The target is the bacterial 50S ribosomal protein L22.

Target sequence: MKTKNFKFKNIKTTPDKLRLSVNLVRNKNLTNAYDILSLIKNHSSNLLSINLKASENSVKDWQVDNDNIFIQEIAVDEGLKMKRSLPRSRGRMAPFKRRMSRLTVKLATNKTGDK

Starting nanobody, numbered sequentially along the chain: DVQLQESGGGSVQAGGSLTLSCTASGLISIYTDMGWYRQAPGKERELIATIVRGGITLYKDSVQGRFIITRDNTGDNTKSTVTLQMNRLKPEDTAVYYCNTENSRTGRDTWGQGTRVTVSS

Backbone model:
């Protein structure tokens, strides 16, 4: 059984929004994960697909079809809060902050490299 | 392991309705997501509807609003039935329809044998 871990930082969506897509693909093979994400037409599912494709490319040396690579672990954590300039401030107003997310992915396969 | 049995296919005129059924039996406690795929002649198989853990339903745009996926939740631990109600059918819906489920621990797919749907104009 081969496994590989990935961490992605600075994902430009909130953790709650990203978790909706993550919960739908946990423990799925990559083919089925992409199929499900293609039905979810929002920004967070697109970001998740991009990061899953990066993870897939990193395990191409396994020489295993996507049907045989599964998402063994996937989790979302709160990332760095992005700060934005406020158009008006009296020094007592809090800066406007935008949440970001961190994504942890563990891919696994039970197959050897012969497909 | 789990076994899937599909039923309900057939021929219908455009505008008509059909109901497909898929019954999962066997070790169903780890097969929580079920979906319907279809494959038209000369085309790739495509996911068109799924019902996942928590009862969330997702549809491909081409069937959104016409097809309804439901799951029987009567509490039988040995069987689970998923139904696809297909309304306002079009000739482009002609395909072999497959039920699919996936092992929630390994990601391994199980497929039904397929049921043919023909929609005549």
């Amino acid at each position: 059984m081969k496994t590989k871990n990935f961490k992605f930082k600075n994902i430009k969506t909130t953790p709650d929004k990203l978790r909706l897509s993550v919960n739908l693909v946990r423990n799925k093979n990559l083919t089925n994960a992409y199929d499900i994400l293609s039905l979810i037409k929002n920004h967070s599912s697109n970001l998740l697909s991009i990061n899953l494709k990066a993870s897939e490319n990193s395990v191409k040396d396994w020489q295993v079809d996507n049907d045989n690579i599964f998402i063994q672990e996937i989790a979302v954590d709160e990332g760095l809060k992005m700060k934005r300039s406020l158009p008006r401030s009296r020094g007592r107003m809090a800066p406007f902050k935008r949440r970001m997310s961190r994504l942890t992915v563990k891919l696994a396969t039970n197959k050897t490299g012969d497909k | 392991d789990v076994q899937l049995q599909e039923s309900g296919g057939g021929s219908v005129q455009a505008g008509g309705s059909l109901t497909l059924s898929c019954t999962a039996s066997g070790l169903i406690s780890i097969y929580t997501d079920m979906g319907w795929y279809r494959q038209a002649p000369g085309k790739e198989r495509e996911l068109i509807a799924t019902i996942v853990r928590g009862g969330i339903t997702l549809y491909k745009d081409s069937v959104q609003g016409r097809f309804i996926i439901t799951r029987d939740n009567t509490g039988d631990n040995t069987k689970s039935t998923v139904t696809l109600q297909m309304n306002r059918l079009k000739p482009e819906d002609t395909a072999v329809y497959y039920c699919n489920t996936e092992n929630s621990r390994t990601g391994r797919d199980t497929w039904g044998q397929g049921t043919r749907v023909t929609v005549s104009s």

Every structure and every effect on binding described here is a computational prediction rather than a measurement.

The first mutant carries L58A in CDR2, and its predicted consequence for complex formation is a large loss. The original leucine rests against target L39 and I40, whereas the alanine mutant cannot be placed on the target with confidence. Alanine is probably too short to cover this hydrophobic patch, and the starting design remains the incumbent.

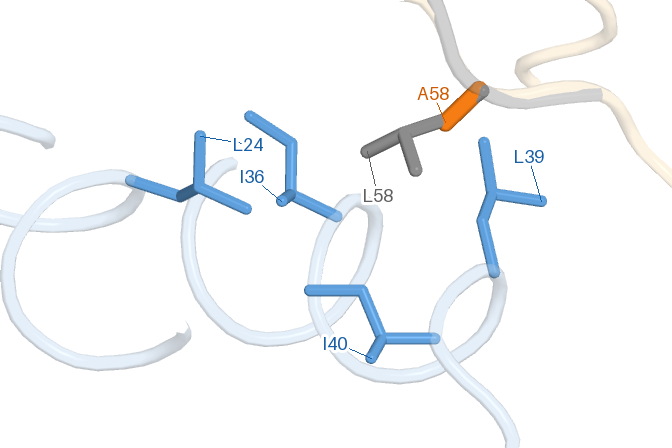
L58A, laid onto the earlier design's pose near target L24, I36, L39 and I40, with the old side chain in gray, the new one in orange and target residues in blue. Dashes in these pictures mark polar contacts in a single prediction; the text follows the consensus of the predictions, so the two can differ.

D109N in CDR3, compared with the incumbent, is predicted to enhance affinity. The aspartate hydrogen-bonds to target N29 and N32, and the asparagine keeps only the bond to N32, so the contacts alone do not explain the gain. A neutral amide, which both donates and accepts hydrogen bonds, may suit these uncharged partners better than a carboxylate. D109N is carried forward.

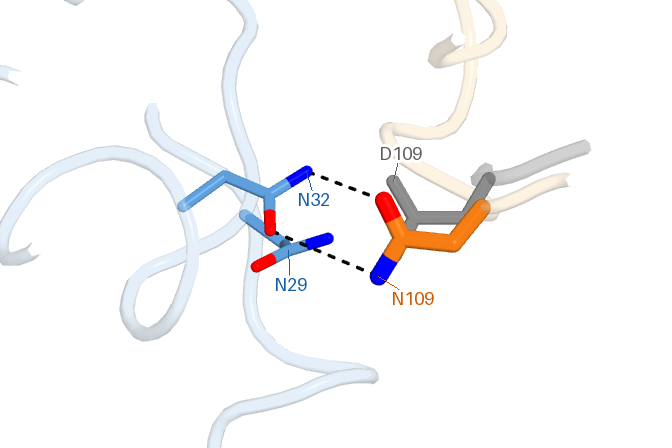
D109N with target N29 and N32.

What R53G in CDR2 does to predicted binding is weaken it greatly. Neither residue holds a steady contact with the target, but elsewhere binder T50 loses contact with target I36, and binder E102 loses its salt bridge to target K28. The effect appears indirect, perhaps because glycine loosens the loop. The substitution is dropped.

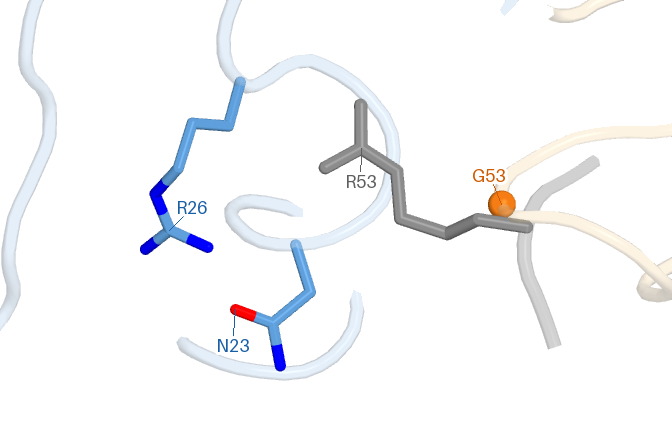
R53G with target N23 and R26.

Scoring of the CDR3 combination S104T, G107A, R108E and N109P places its predicted binding below the incumbent's. Position 104 still grazes target N27, and A107 trades a backbone hydrogen bond to target N29 for contact with K28 and F70. E108 loses the arginine's light touch on target F70, while P109 gives up the hydrogen bond to target N32 and only brushes N29. Binder T50 and E102 also lose their packing against target I36 and K28, respectively. The lost hydrogen bonds are a plausible cost, but no single substitution can be blamed, and none is kept.

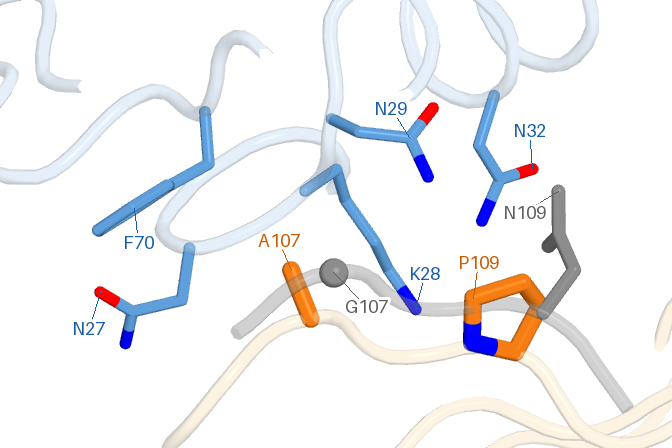
G107A and N109P with target N27, K28, N29, N32 and F70.

Binding is evaluated for E102R in CDR3, which hurts it severely in the prediction. The glutamate lies against target K28 and N32, forms a salt bridge with K28 and hydrogen-bonds to N29 and N32, including the N29 backbone. Arginine retains only packing against N32, and binder T50 again leaves target I36. A long cation beside the target's lysine probably cannot sustain this polar network, and E102 stays.

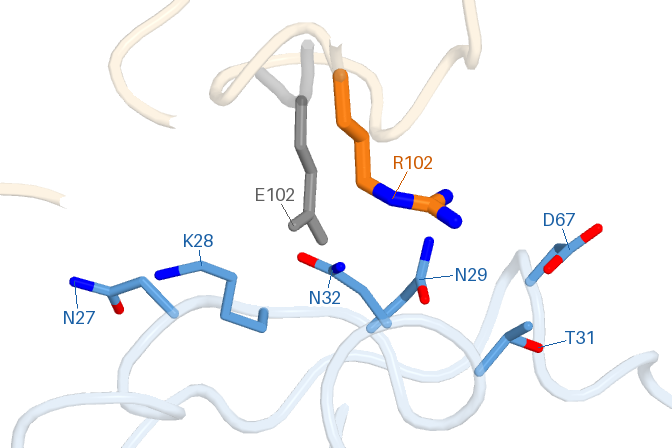
E102R with target N27, K28, N29, T31, N32 and D67.

For S104T alone, the computed consequence is essentially no difference in complex formation. Serine and threonine both make only glancing contact with target N27, so the added methyl group seems to have little to engage. This suggests that S104T is not by itself the cause of the earlier combination's loss. The incumbent is unchanged.

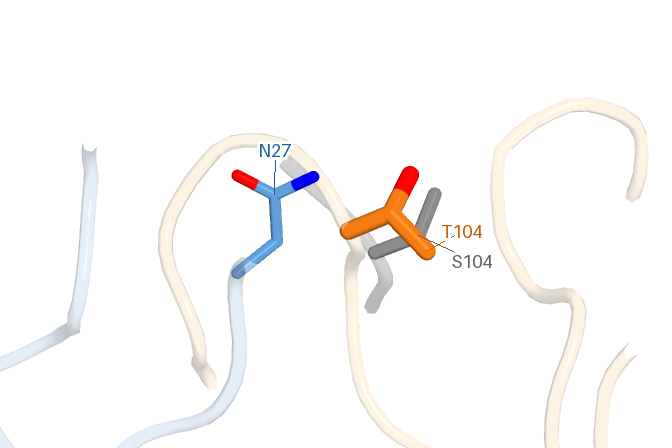
S104T with target N27.

L58I in CDR2 together with N103G, S104G and G107L in CDR3 is predicted to reduce affinity sharply relative to the incumbent. I58 contacts target L39 but no longer I40, and both new glycines lose a faint contact with target N27. L107 lacks the backbone hydrogen bond to target N29 and merely skims target N29 and N110. Binder E102 also loses its hydrogen bonds to the target's N29 backbone and N32. Both loops are disturbed, so the loss cannot be apportioned, and the set is discarded.

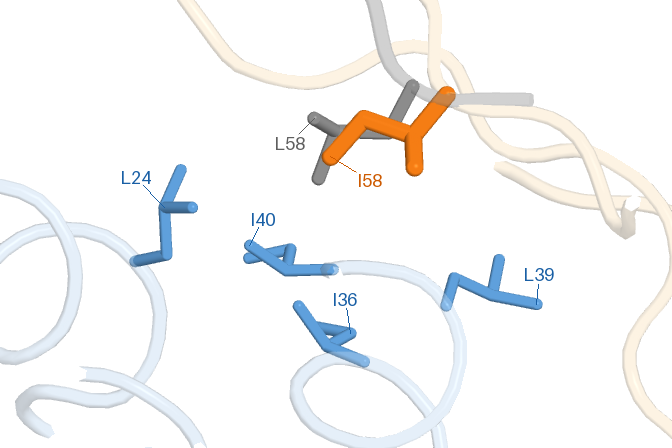
L58I with target L24, I36, L39 and I40.

What G107D in CDR3 does to modelled binding is weaken it drastically. The glycine's backbone hydrogen-bonds to target N29, but with aspartate no reliable complex emerges. A short, negatively charged side chain may be poorly accommodated near target N27 and F70, although there are no mutant contacts to confirm this. G107D is not adopted.

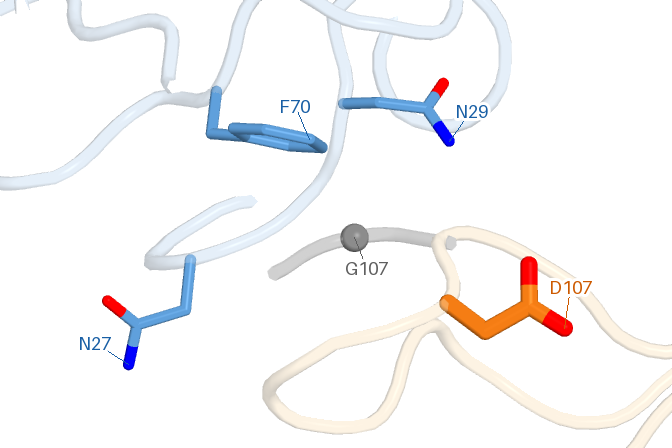
G107D, laid onto the earlier design's pose, with target N27, N29 and F70.

Scoring of L58T puts its predicted binding far below the incumbent's. Leucine's contacts with target L39 and I40 give way to an uncertain binding arrangement. Threonine is shorter and carries a hydroxyl, and both features are likely to count against it on a nonpolar surface. Leucine is retained.

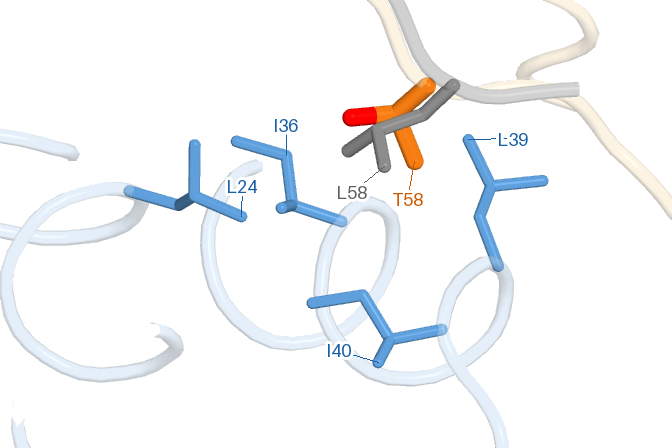
L58T with target L24, I36, L39 and I40.

Binding is next evaluated for L58S, which is predicted to hurt it badly. This mutant also has no dependable placement on the target. Serine offers even less hydrocarbon than threonine to replace leucine against target L39 and I40, consistent with a need for hydrophobic bulk, and it is set aside.

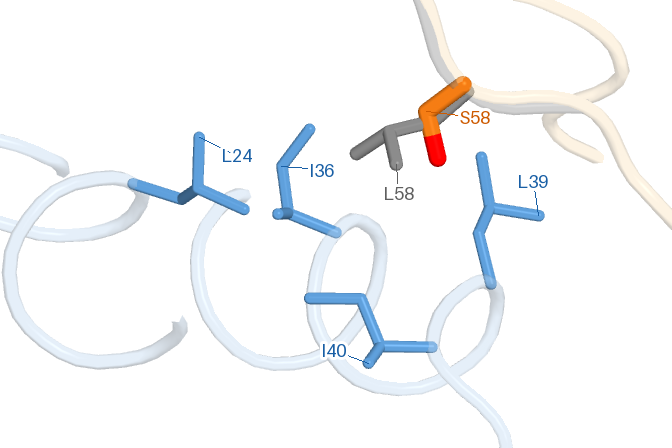
L58S, laid onto the earlier design's pose, with target L24, I36, L39 and I40.

For T50D in CDR2, the predicted consequence is a large loss in complex formation. Threonine sits against target I36, and the aspartate mutant yields no trustworthy pose. Pressing a carboxylate against an aliphatic side chain would strip it of water without supplying a polar partner, which may account for the result. T50 stays.

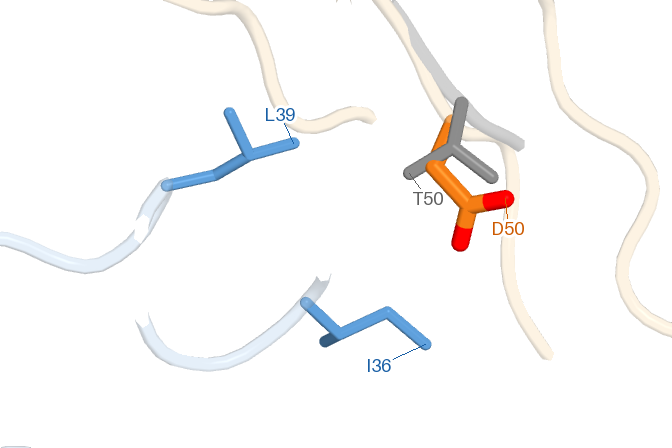
T50D with target I36 and L39.

L58A, now made on the incumbent carrying D109N, is predicted to reduce affinity greatly. This time the alanine can be seen contacting target L39, but it does not reach I40 as leucine does. The result supports the inference that a small side chain leaves too much of the patch uncovered, and the mutant is rejected.

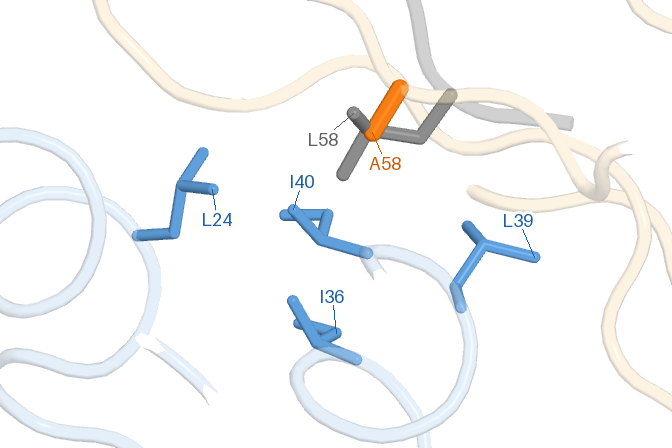
L58A with target L24, I36, L39 and I40.

What L58R does to predicted binding is weaken it severely. Leucine's packing on target L39 and I40 is replaced by a complex too uncertain to interpret. Arginine has ample length but ends in a charged group, so size without hydrophobic character appears insufficient. The incumbent stands.

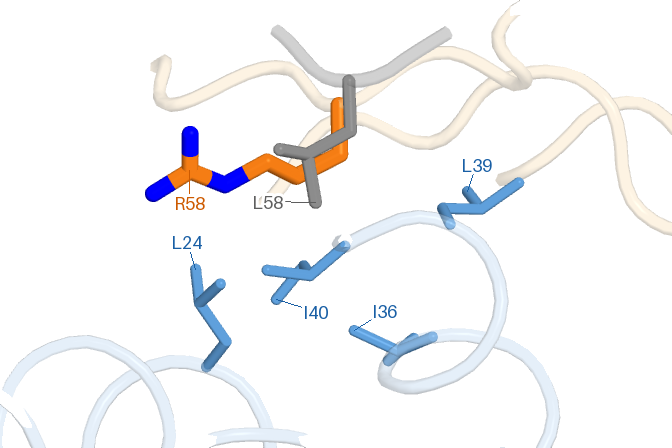
L58R with target L24, I36, L39 and I40.

Scoring of N109M in CDR3 places it below the incumbent in expected binding. Methionine lies against target N29 and N32 but forfeits the asparagine's hydrogen bond to N32, and binder T50 loses contact with target I36. Nonpolar contact seems a poor exchange for hydrogen bonding at these target amides. N109 is kept.

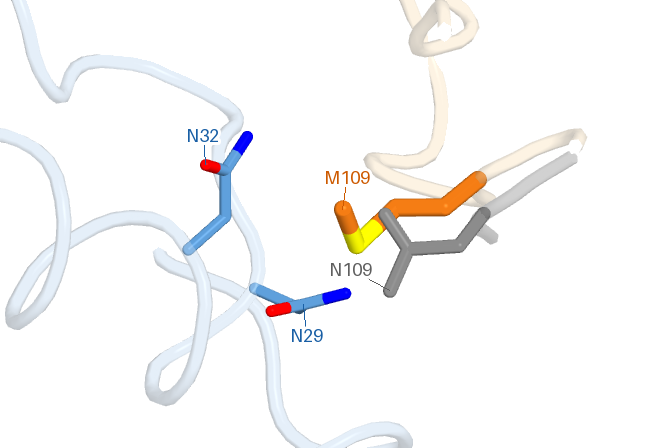
N109M with target N29 and N32.

Binding is evaluated for Y59W in CDR2, which hurts it in the model. Both aromatic residues make only marginal contact with target L39. Elsewhere, binder R53 comes close to the like-charged target R26, and binder T50 parts from target I36. The larger ring may shift the loop without adding useful contact, and it is not carried forward.

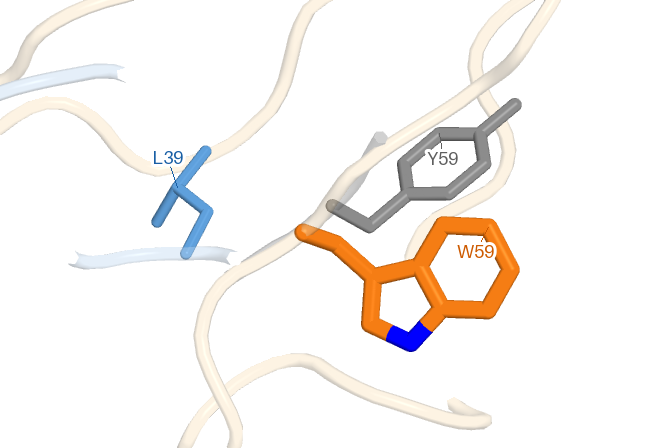
Y59W with target L39.

For N100Q in CDR3, the computed consequence is a gain in complex formation. Asparagine has no persistent contact with the target, while glutamine, one methylene longer, just reaches target N32. The extra reach may bring its amide toward a compatible partner, though so light a contact explains the gain only in part. This mutant becomes the incumbent.

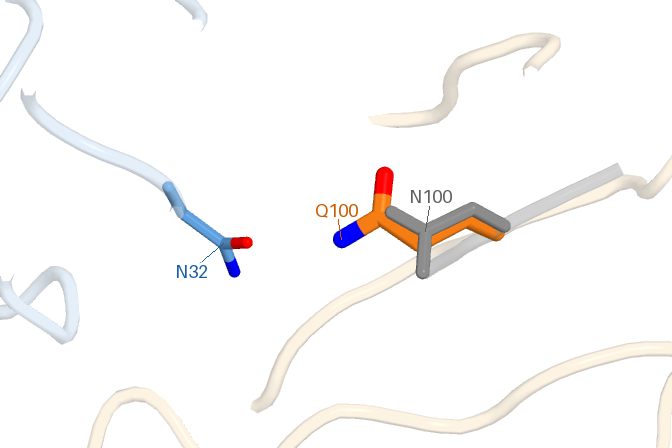
N100Q with target N32.

L58M, compared with the new incumbent, is predicted to roughly preserve affinity. Methionine keeps leucine's contacts with target L39 and I40 and extends to L24 and I36, while binder framework residue L47 loses its contact with I36. A long nonpolar side chain thus appears acceptable here, but its wider reach brings no net benefit. Leucine remains.

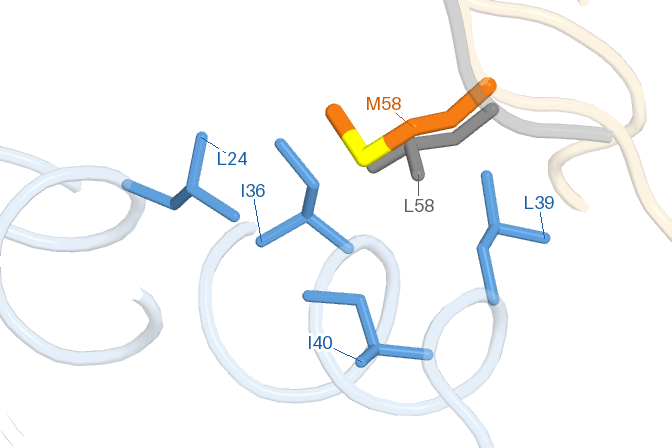
L58M with target L24, I36, L39 and I40.

What G107R does to predicted binding is strengthen it. In the incumbent, the glycine's backbone hydrogen-bonds to target N29 and to the backbone of target N27. Arginine keeps the N29 bond, bonds to the N27 backbone and adds packing against N27 and F70. Unlike aspartate, it offers a long, flexible chain ending in hydrogen-bond donors, which may suit this surface. The gain comes even though binder E102 loses its salt bridge to target K28 and its packing on N32, and binder T50 its contact with target I36, so these appear dispensable here. G107R joins the incumbent.

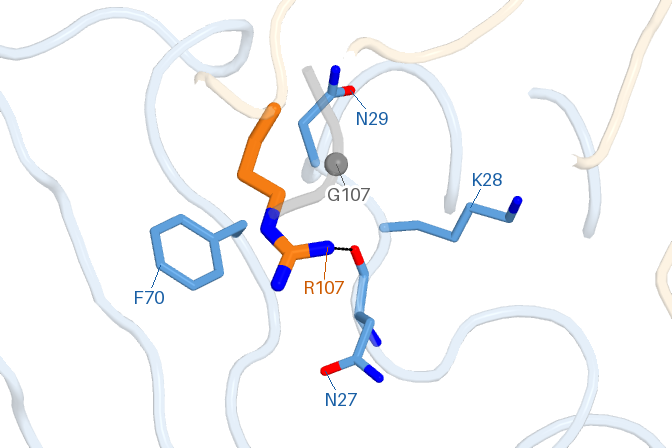
G107R with target N27, K28, N29 and F70.

Scoring of I30R and T32N in CDR1 combined with E102Q and N103E in CDR3 places the mutant above the incumbent in predicted binding. Binder positions 30, 32 and 103 make no steady target contact before or after. Q102 keeps the glutamate's contact with target K28 and its hydrogen bonds to the N29 backbone and N32, and adds bonds to the N27 backbone and to N29. Binder Q100 gains a hydrogen bond to target N32. Binder L47 and D61 lose packing on target I36 and K41, respectively, and binder R107 loses its bond to the target's N27 backbone. The richer amide network is a plausible cause, but no substitution is tested alone, and all are carried forward together.

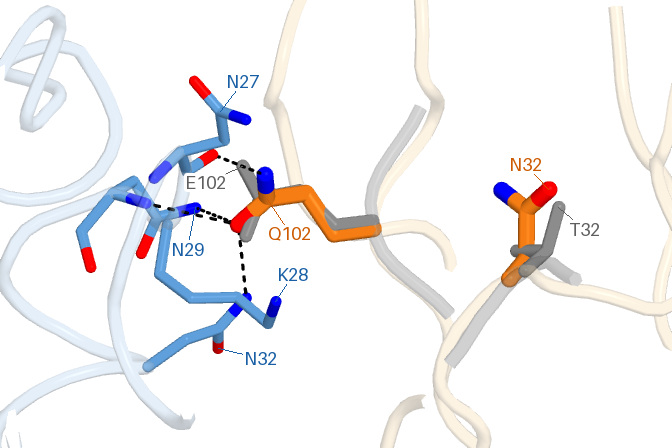
E102Q and binder T32N with target N27, K28, N29 and N32.

This mutant is the best design overall and is predicted to bind far better than the start, with a confidently modelled interface. It carries I30R, T32N, N100Q, E102Q, N103E, G107R and D109N.

Final sequence: DVQLQESGGGSVQAGGSLTLSCTASGLISRYNDMGWYRQAPGKERELIATIVRGGITLYKDSVQGRFIITRDNTGDNTKSTVTLQMNRLKPEDTAVYYCQTQESRTRRNTWGQGTRVTVSS

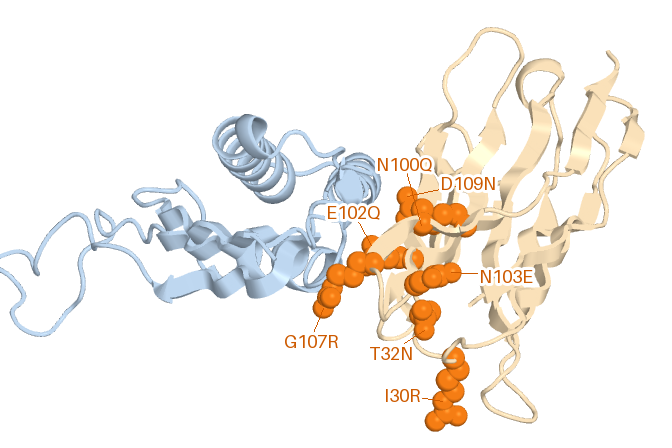
The whole final complex, with the target in pale blue, the binder in pale orange and side chains that differ from the start as orange spheres.

The predictions favor a binder that serves both a hydrophobic and a polar region of this target. Target L24, L39 and I40 are covered by binder L47, V52, L58 and K60. Position 58 needs a sizeable nonpolar side chain, with leucine and methionine about equal, while small, polar or charged replacements fare poorly. Nearby, binder Y37 hydrogen-bonds to target D35, and in CDR1 binder D33 forms a salt bridge with target K28.

At the polar region, formed by target N27, N29 and N32, the predictions favor neutral amides: glutamine at binder position 100, asparagine at 109 and, with support only from a combined mutant, glutamine at 102. Arginine suits position 107, where it rests on target F70 while its backbone bonds to N29, and binder R108 adds a hydrogen bond to target N68. Binder R53, which in the final design bonds to the backbone of target N23, is worth keeping despite its closeness to target R26. Besides stripping position 58 of its hydrophobic bulk, the changes to avoid in the binder are aspartate at 50 or 107, glycine at 53, tryptophan at 59, arginine at 102 and methionine in place of the amide at 109.